The target is a DNA-binding response regulator from Chloroflexota, or possibly one domain of it. The site considered here is a largely helical surface, edged by loops, that mixes hydrophobic and charged side chains.

Target sequence: MPDATATDTSYAARSRPLDSRSTRRGEVPSSIVLVHAHALFREGLRHHLTNTSEFRIVGEASNGQQAIQIVDNTDPDLVLIEFDLPGVNGLEVARVIKRTHPHVGIMLLSASMDGQQVVKAIRAGVAAYVPRNVSPERLLRTLHQVQRGEYPINDLVLSLPEVASQVLAAFRQMAADEDTQSIYSPLSPRELQVLELVAAGRTNKEIAVQLDISNQTVKNHVSSILRKLAVNDRTQAVVYAMRRGWIKVALPGES

Starting binder, a 65-residue miniprotein: MSPDEELFKLLKELFEIDDKLKSADSEEEYEKYFKQFKSLLRKIFKFMDKYNYQPPYQYYFDLDS

The two are predicted to dock like this:
Amino acid sequence: MPDATATDTSYAARSRPLDSRSTRRGEVPSSIVLVHAHALFREGLRHHLTNTSEFRIVGEASNGQQAIQIVDNTDPDLVLIEFDLPGVNGLEVARVIKRTHPHVGIMLLSASMDGQQVVKAIRAGVAAYVPRNVSPERLLRTLHQVQRGEYPINDLVLSLPEVASQVLAAFRQMAADEDTQSIYSPLSPRELQVLELVAAGRTNKEIAVQLDISNQTVKNHVSSILRKLAVNDRTQAVVYAMRRGWIKVALPGES
Amino acid sequence: MSPDEELFKLLKELFEIDDKLKSADSEEEYEKYFKQFKSLLRKIFKFMDKYNYQPPYQYYFDLDS
């Protein structure tokens, strides 16, 4: 349901490539999966996304099971998920995707800005939670933020008192923890578990067995760790985390 | 001062403002502290983005059943 700002698609026209939609030299567009039950809505999203060379649609799903399968098959950078899906809400799909593909940036579209759902989305690692009737300009701006690894969902904390209250409770719990160094890490608890096993010299297969997850899920966690720490390999990640006190292992050659 | 120590200091300041919010006796006093609360919380989120911290609730997403 577009408002006057949404019908103001002149912004998309201002960004129009005249004759081509070629990618910029030396850059690869971010891959995105669209998850929405209605084909016409997905066509509208496709239209706005194809007006820029920054995103490439690698899959579309009309339900949660398809979404999980497509994400597993394509390993996208981004997933845009409608909250209202047949048989399951999009938040539950997002939780599954983040558990198995922690590097994926997720945007949820919803008709409701219910504070309890927003808190649950934040806890699930969702990067953006926007109204379904969001303008194309704001949709693209928000996607760019998520593409950069930002969390625009956190702006809702500033505008929704019930969200702010829940976030504060989480911060109080974090501050009361006796092991504060592991809490202040940009790595999730699962990522810390993975990195500790890497530091102990475990292979990805050994880590997968120990944590009861797939080998691919371990690889995805390692990739997420490298990105979050801005390091080039798993050895650098271990050294970085040990210097910060996030993990405890003896370094080779120092004992 | 390390980023972890600075973040902890900012969180302690936030908790102090929250305590003042809970004890506010007037709309004027409440609005004053709520403005400070929002300003500080915004600063904390900017700090966390700068140093690639995750919001603390994301550390526990595997703990939800």

Nothing here is measured: the structures are computed, and each mutation's effect is inferred from the predicted interface. Every variant is made from and compared with the best design so far, called the reference, which is initially the starting binder.

Does L14W + F15W favour predicted binding or disfavour it? Leu14 and Phe15 lie in the binder's first helix and have no assignable contacts, since the starting design cannot be placed reliably on the target.

Disfavours it. The variant with the bulkier tryptophans cannot be placed either, so contacts offer no explanation.

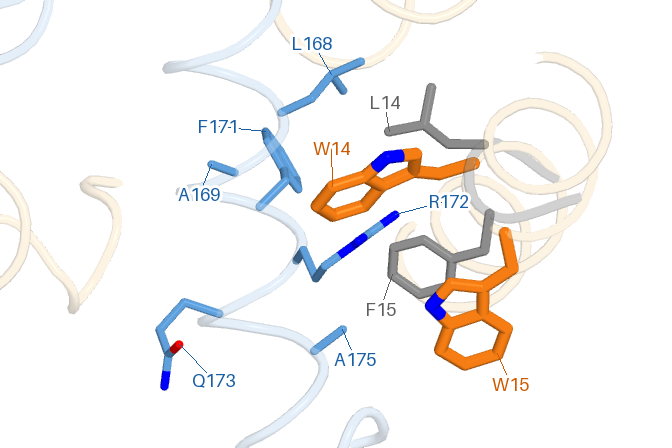
L14W + F15W near target Leu168, Phe171 and Arg172, with old side chains gray, new ones orange and target residues blue. In every panel, a dashed line is a polar contact in that particular model; the text follows the consensus of the predictions, so the two can differ.

Does F15E + F45W + N52S retain, exceed or fall short of the reference's predicted binding? These positions lie in the binder's first helix, second helix and following loop, all without known partners.

Falls short of it. The binding mode remains uncertain, and no single mutation can be blamed.

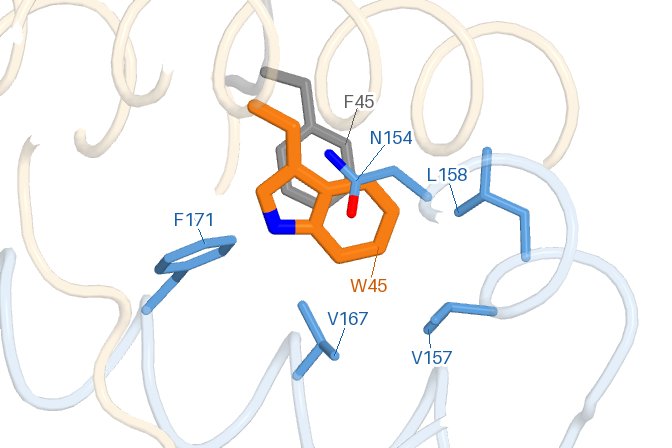
F45W near target Asn154, Val157, Leu158 and Phe171.

Would N52H + F61L be expected to mature affinity? Binder Asn52 is in the loop and Phe61 in the third helix, neither with established contacts.

Yes, predicted affinity rises greatly, and a well-defined complex appears. His52 hydrogen-bonds to the backbone of target Arg148, while Leu61 nestles among target Val119, Ile122, Arg123, Gln166, Val167 and Ala170. Leucine may fit this largely hydrophobic hollow better than a rigid ring, although the mutations are not tested separately. This variant becomes the reference.

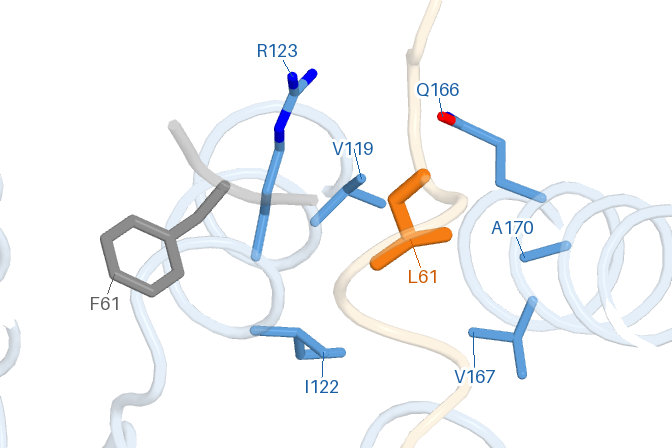
F61L among target Val119, Ile122, Arg123, Gln166, Val167 and Ala170.

Is modelled binding favoured or disfavoured by F37L + Q54L + Q58N? Phe37, in the binder's second helix, rests on target Leu168. In the third, Gln54 lies against target Tyr151 and hydrogen-bonds to the backbone of target Pro102, while Gln58 meets target Ile122.

Strongly disfavoured. The model no longer settles on a binding mode. Shrinking two side chains and removing another's polar group may weaken several supports at once.

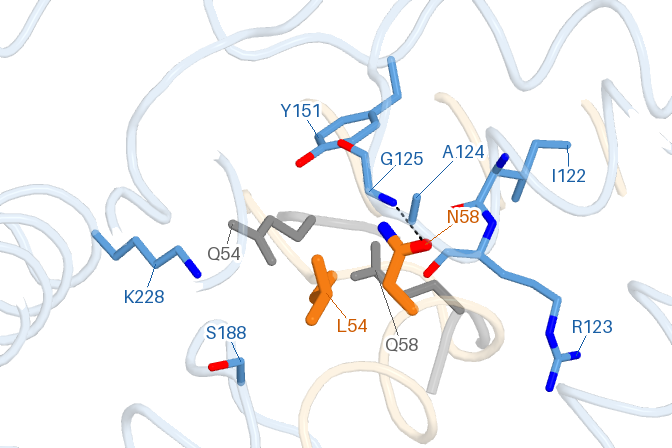
Q54L + Q58N near target Ile122, Arg123, Gly125 and Tyr151.

Will P55E retain, exceed or fall short of the reference's computed binding? Pro55, early in the binder's third helix, leans on target Tyr151.

It exceeds it and becomes the reference. Glu55 contacts target Ser188 and forms a salt bridge with target Lys228, which plausibly outweighs repulsion from nearby target Glu191. The interface also shifts: binder Ile44 and Phe45 reach target Phe171, and binder His52 loses its hydrogen bond.

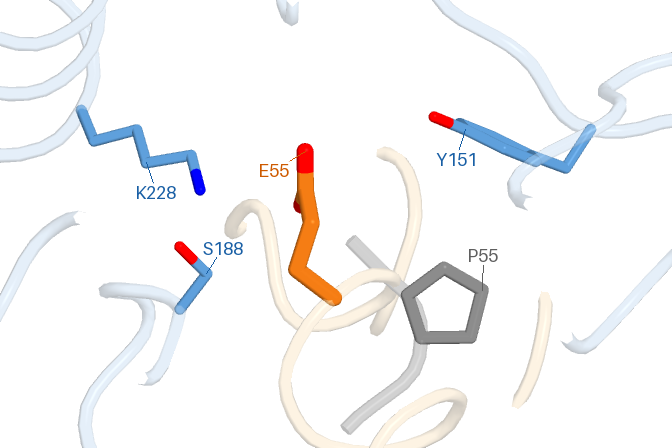
P55E beside target Tyr151, Ser188 and Lys228.

Is D4Q + Y60V predicted to be affinity-maturing? Asp4, in the binder's first helix, touches target Tyr184 and pairs with target Arg244. Tyr60, in the third, covers target Ala170, Gln173, Met174 and Ile183.

No, it erodes predicted affinity. Gln4 hydrogen-bonds to the backbone of target Tyr184 but gives up the salt bridge, and Val60 cannot reach target Ile183. Lost charge, lost aromatic surface or both could be responsible.

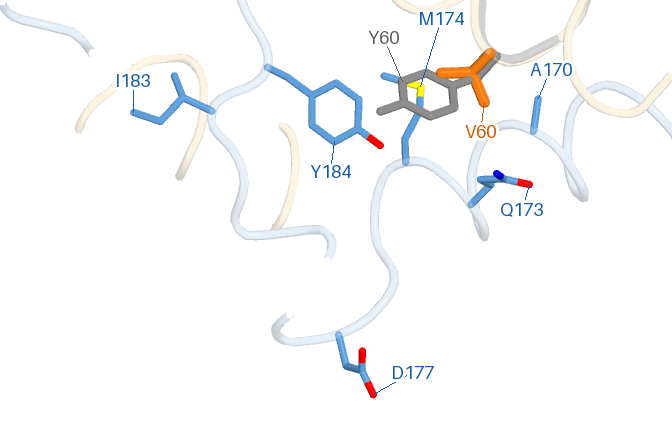
Y60V beside target Ala170, Gln173, Met174 and Ile183.

Does Y51V + S65D favour or disfavour binding in the model? Tyr51, ending the binder's second helix, grazes target Pro186, and the terminal Ser65 brushes target Arg123.

Disfavours it, even though Asp65 makes a salt bridge with target Arg123. Val51 has no lasting partner, and binder Tyr53 loses contact with target Ser185 and its hydrogen bond to target Tyr184. An ion pair at a mobile chain end may be worth too little to offset loosening around position 51.

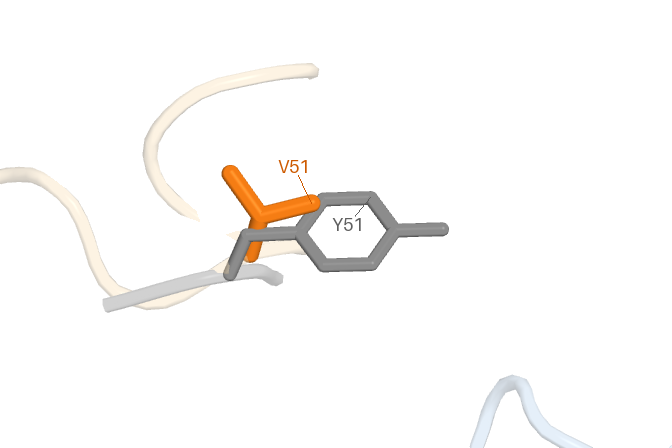
Y51V, with no target residue near enough to be drawn.

How does the predicted binding of F8Y + Y53M compare with the reference's? Phe8, in the binder's first helix, contacts target Ala175 and Tyr184. Tyr53, in the third, lies along target Tyr184, Ser185 and Pro186 and hydrogen-bonds to the backbone of that tyrosine.

It roughly retains it, and the reference stays. Tyr8 keeps the same partners, while Met53 only skims target Pro186. Unless the mutations offset each other, binder Tyr53's contacts, including its hydrogen bond, appear dispensable.

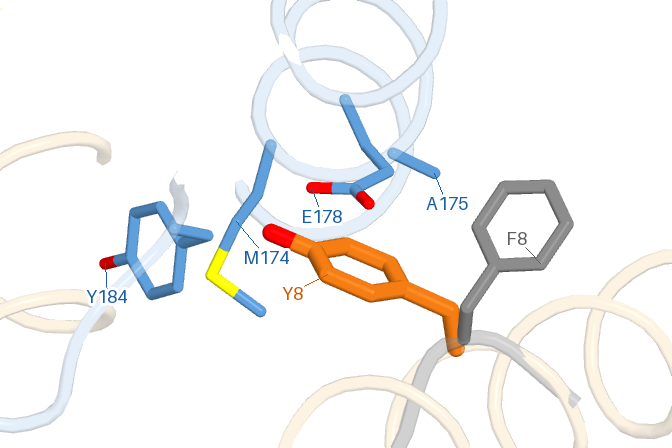
F8Y beside target Met174, Ala175, Glu178 and Tyr184.

Would F15Y count as affinity-maturing in the prediction? Binder Phe15 sits against target Leu168, Phe171, Arg172 and Ala175.

No, predicted affinity erodes. Tyr15 keeps target Leu168 and Arg172 but loses Phe171 and Ala175. The added hydroxyl probably displaces the ring from a snug, mostly nonpolar seat.

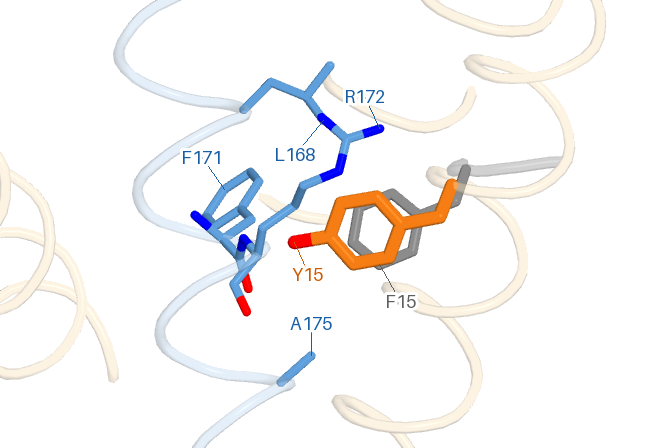
F15Y beside target Leu168, Phe171, Arg172 and Ala175.

Does Y53F + Y57L favour computed binding or disfavour it? Binder Tyr53 lies along target Tyr184 to Pro186. Tyr57, a turn further along the third helix, contacts target Ile122, Val167 and Phe171 and hydrogen-bonds to target Asn154.

Favours it, and both mutations are carried forward. Phe53 keeps only target Tyr184, and Leu57 only target Phe171. Since both hydrogen bonds vanish, the contacts do not explain the gain. Perhaps burying the hydroxyls costs more than their bonds repay.

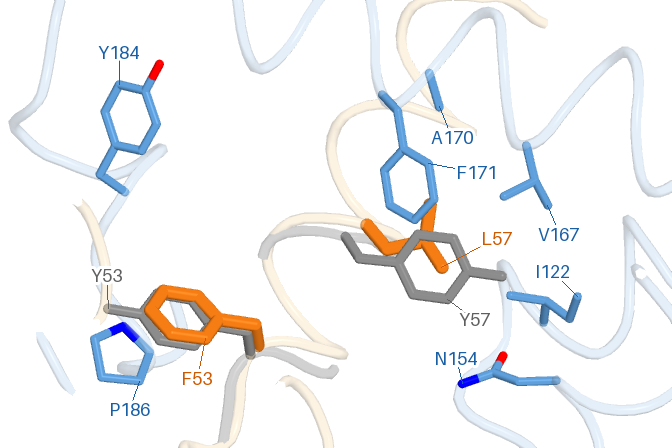
Y53F + Y57L near target Ile122, Asn154, Phe171 and Tyr184.

Is K35R + P56D + D64V expected to retain, exceed or fall short of the reference's binding? Lys35, in the binder's second helix, has no persistent target partner. In the third, Pro56 lightly touches target Met174 and Ser185, and Asp64 grazes target Ala169.

It exceeds it, giving a new reference. Arg35 and Asp56 make little or no contact, but Val64 settles onto target Ala169, Ala170 and Gln173, and binder Leu57 reaches target Ile122. Valine should suit an alanine-lined surface better than a carboxylate does, though its contribution is not isolated.

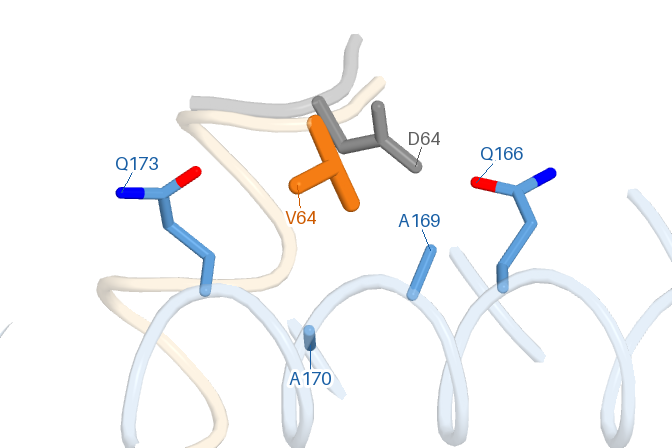
D64V beside target Gln166, Ala169, Ala170 and Gln173.

Would F15W + I44V mature the modelled affinity? Binder Phe15 now contacts target Phe171, Arg172 and Ala175, and Ile44, in the second helix, also meets target Phe171.

No, it erodes it. Val44 keeps its partner, but Trp15 holds only target Arg172, and binder Asp19 loses its salt bridge to that arginine. Together with the tyrosine result, this suggests that position 15 has little room beyond phenylalanine, although I44V may share the blame.

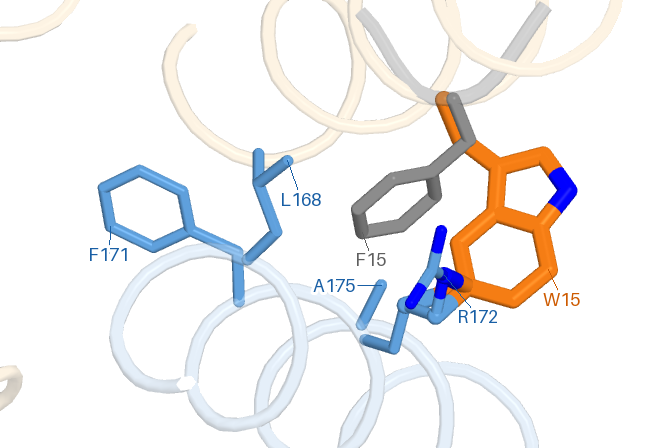
F15W beside target Leu168, Phe171, Arg172 and Ala175.

Does L11Q favour or disfavour predicted binding? Leu11, in the binder's first helix, touches target Phe171.

Neither, it seems, so leucine stays. Gln11 touches the same ring, perhaps because its methylene groups can stand in for leucine's nonpolar surface.

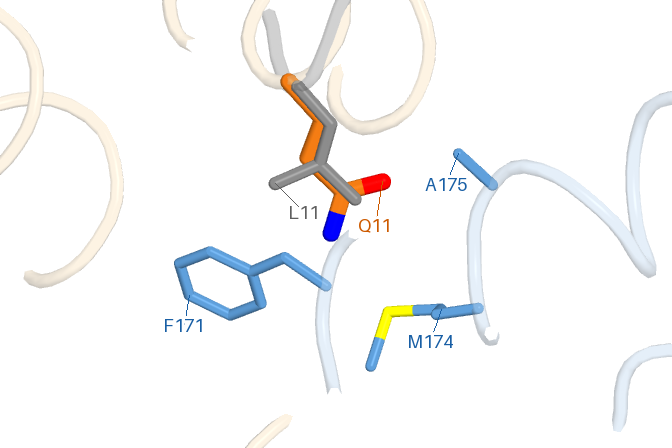
L11Q near target Phe171, Met174 and Ala175.

Does F34R retain, exceed or fall short of the reference's modelled binding? Phe34, in the binder's second helix, has no regular contact with the target.

It retains it, approximately, and is not adopted. Arg34 finds no partner either, which probably explains the indifference. Target Leu168 merely trades binder Phe37 for binder Phe15 and Asp18.

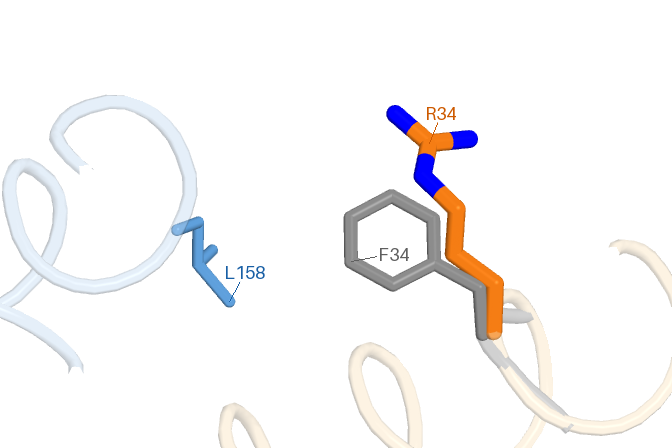
F34R with target Leu158.

Would F8N be considered affinity-maturing by the model? Binder Phe8 now rests on target Met174, Ala175 and Glu178.

No, predicted affinity stays about flat, and phenylalanine is kept. Asn8 loses target Met174, keeps the other partners and hydrogen-bonds to target Asp179. As tyrosine also seems tolerated, this position probably accepts either ring packing or polar contact.

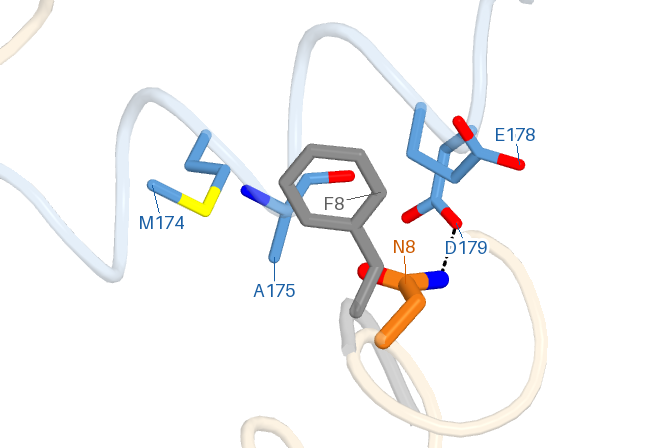
F8N beside target Met174, Ala175, Glu178 and Asp179.

The best design overall carries K35R + N52H + Y53F + P55E + P56D + Y57L + F61L + D64V. It is predicted to bind far better than the start, with a confidently modelled interface.

Final binder: MSPDEELFKLLKELFEIDDKLKSADSEEEYEKYFRQFKSLLRKIFKFMDKYHFQEDLQYYLDLVS

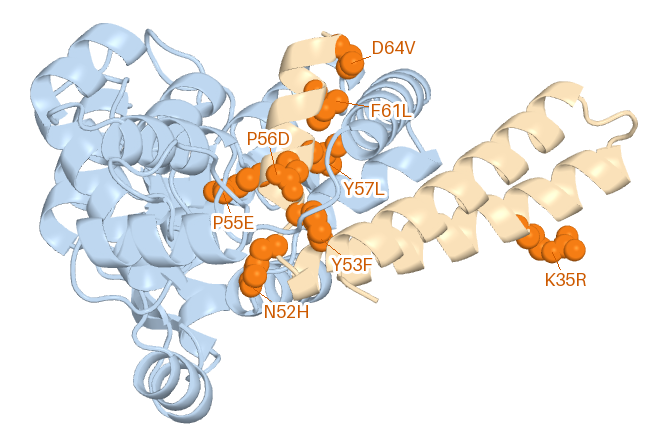
The final complex, with the target pale blue, the binder pale orange and side chains that differ from the start as orange spheres.

For this target, the predictions favour a hydrophobic centre around its Phe171, enclosed by binder Leu11, Leu14, Phe15, Ile44, Phe45, Met48 and Leu57. Binder position 15 does best with phenylalanine, while positions 8, 11 and 34 tolerate polar replacements. On evidence from combined mutations, the third helix prefers nonpolar side chains: phenylalanine at 53 against target Tyr184, leucine at 57 and 61 beside target Ile122, and valine at 64 over target Ala169 and Ala170.

Around this centre, the models favour acids facing the target's basic residues. The clearest case is binder Glu55 with target Lys228, and the final complex also pairs binder Asp18 and Asp19 with target Arg172, and binder Asp62 with target Arg123. The predictions argue against enlarging binder Phe15, and against the combinations that replace binder Phe37, Gln54 and Gln58, or shrink binder Tyr51 or Tyr60. They also caution against judging by polar contacts alone, since a variant can gain a salt bridge and fare worse, or shed hydrogen bonds and fare better.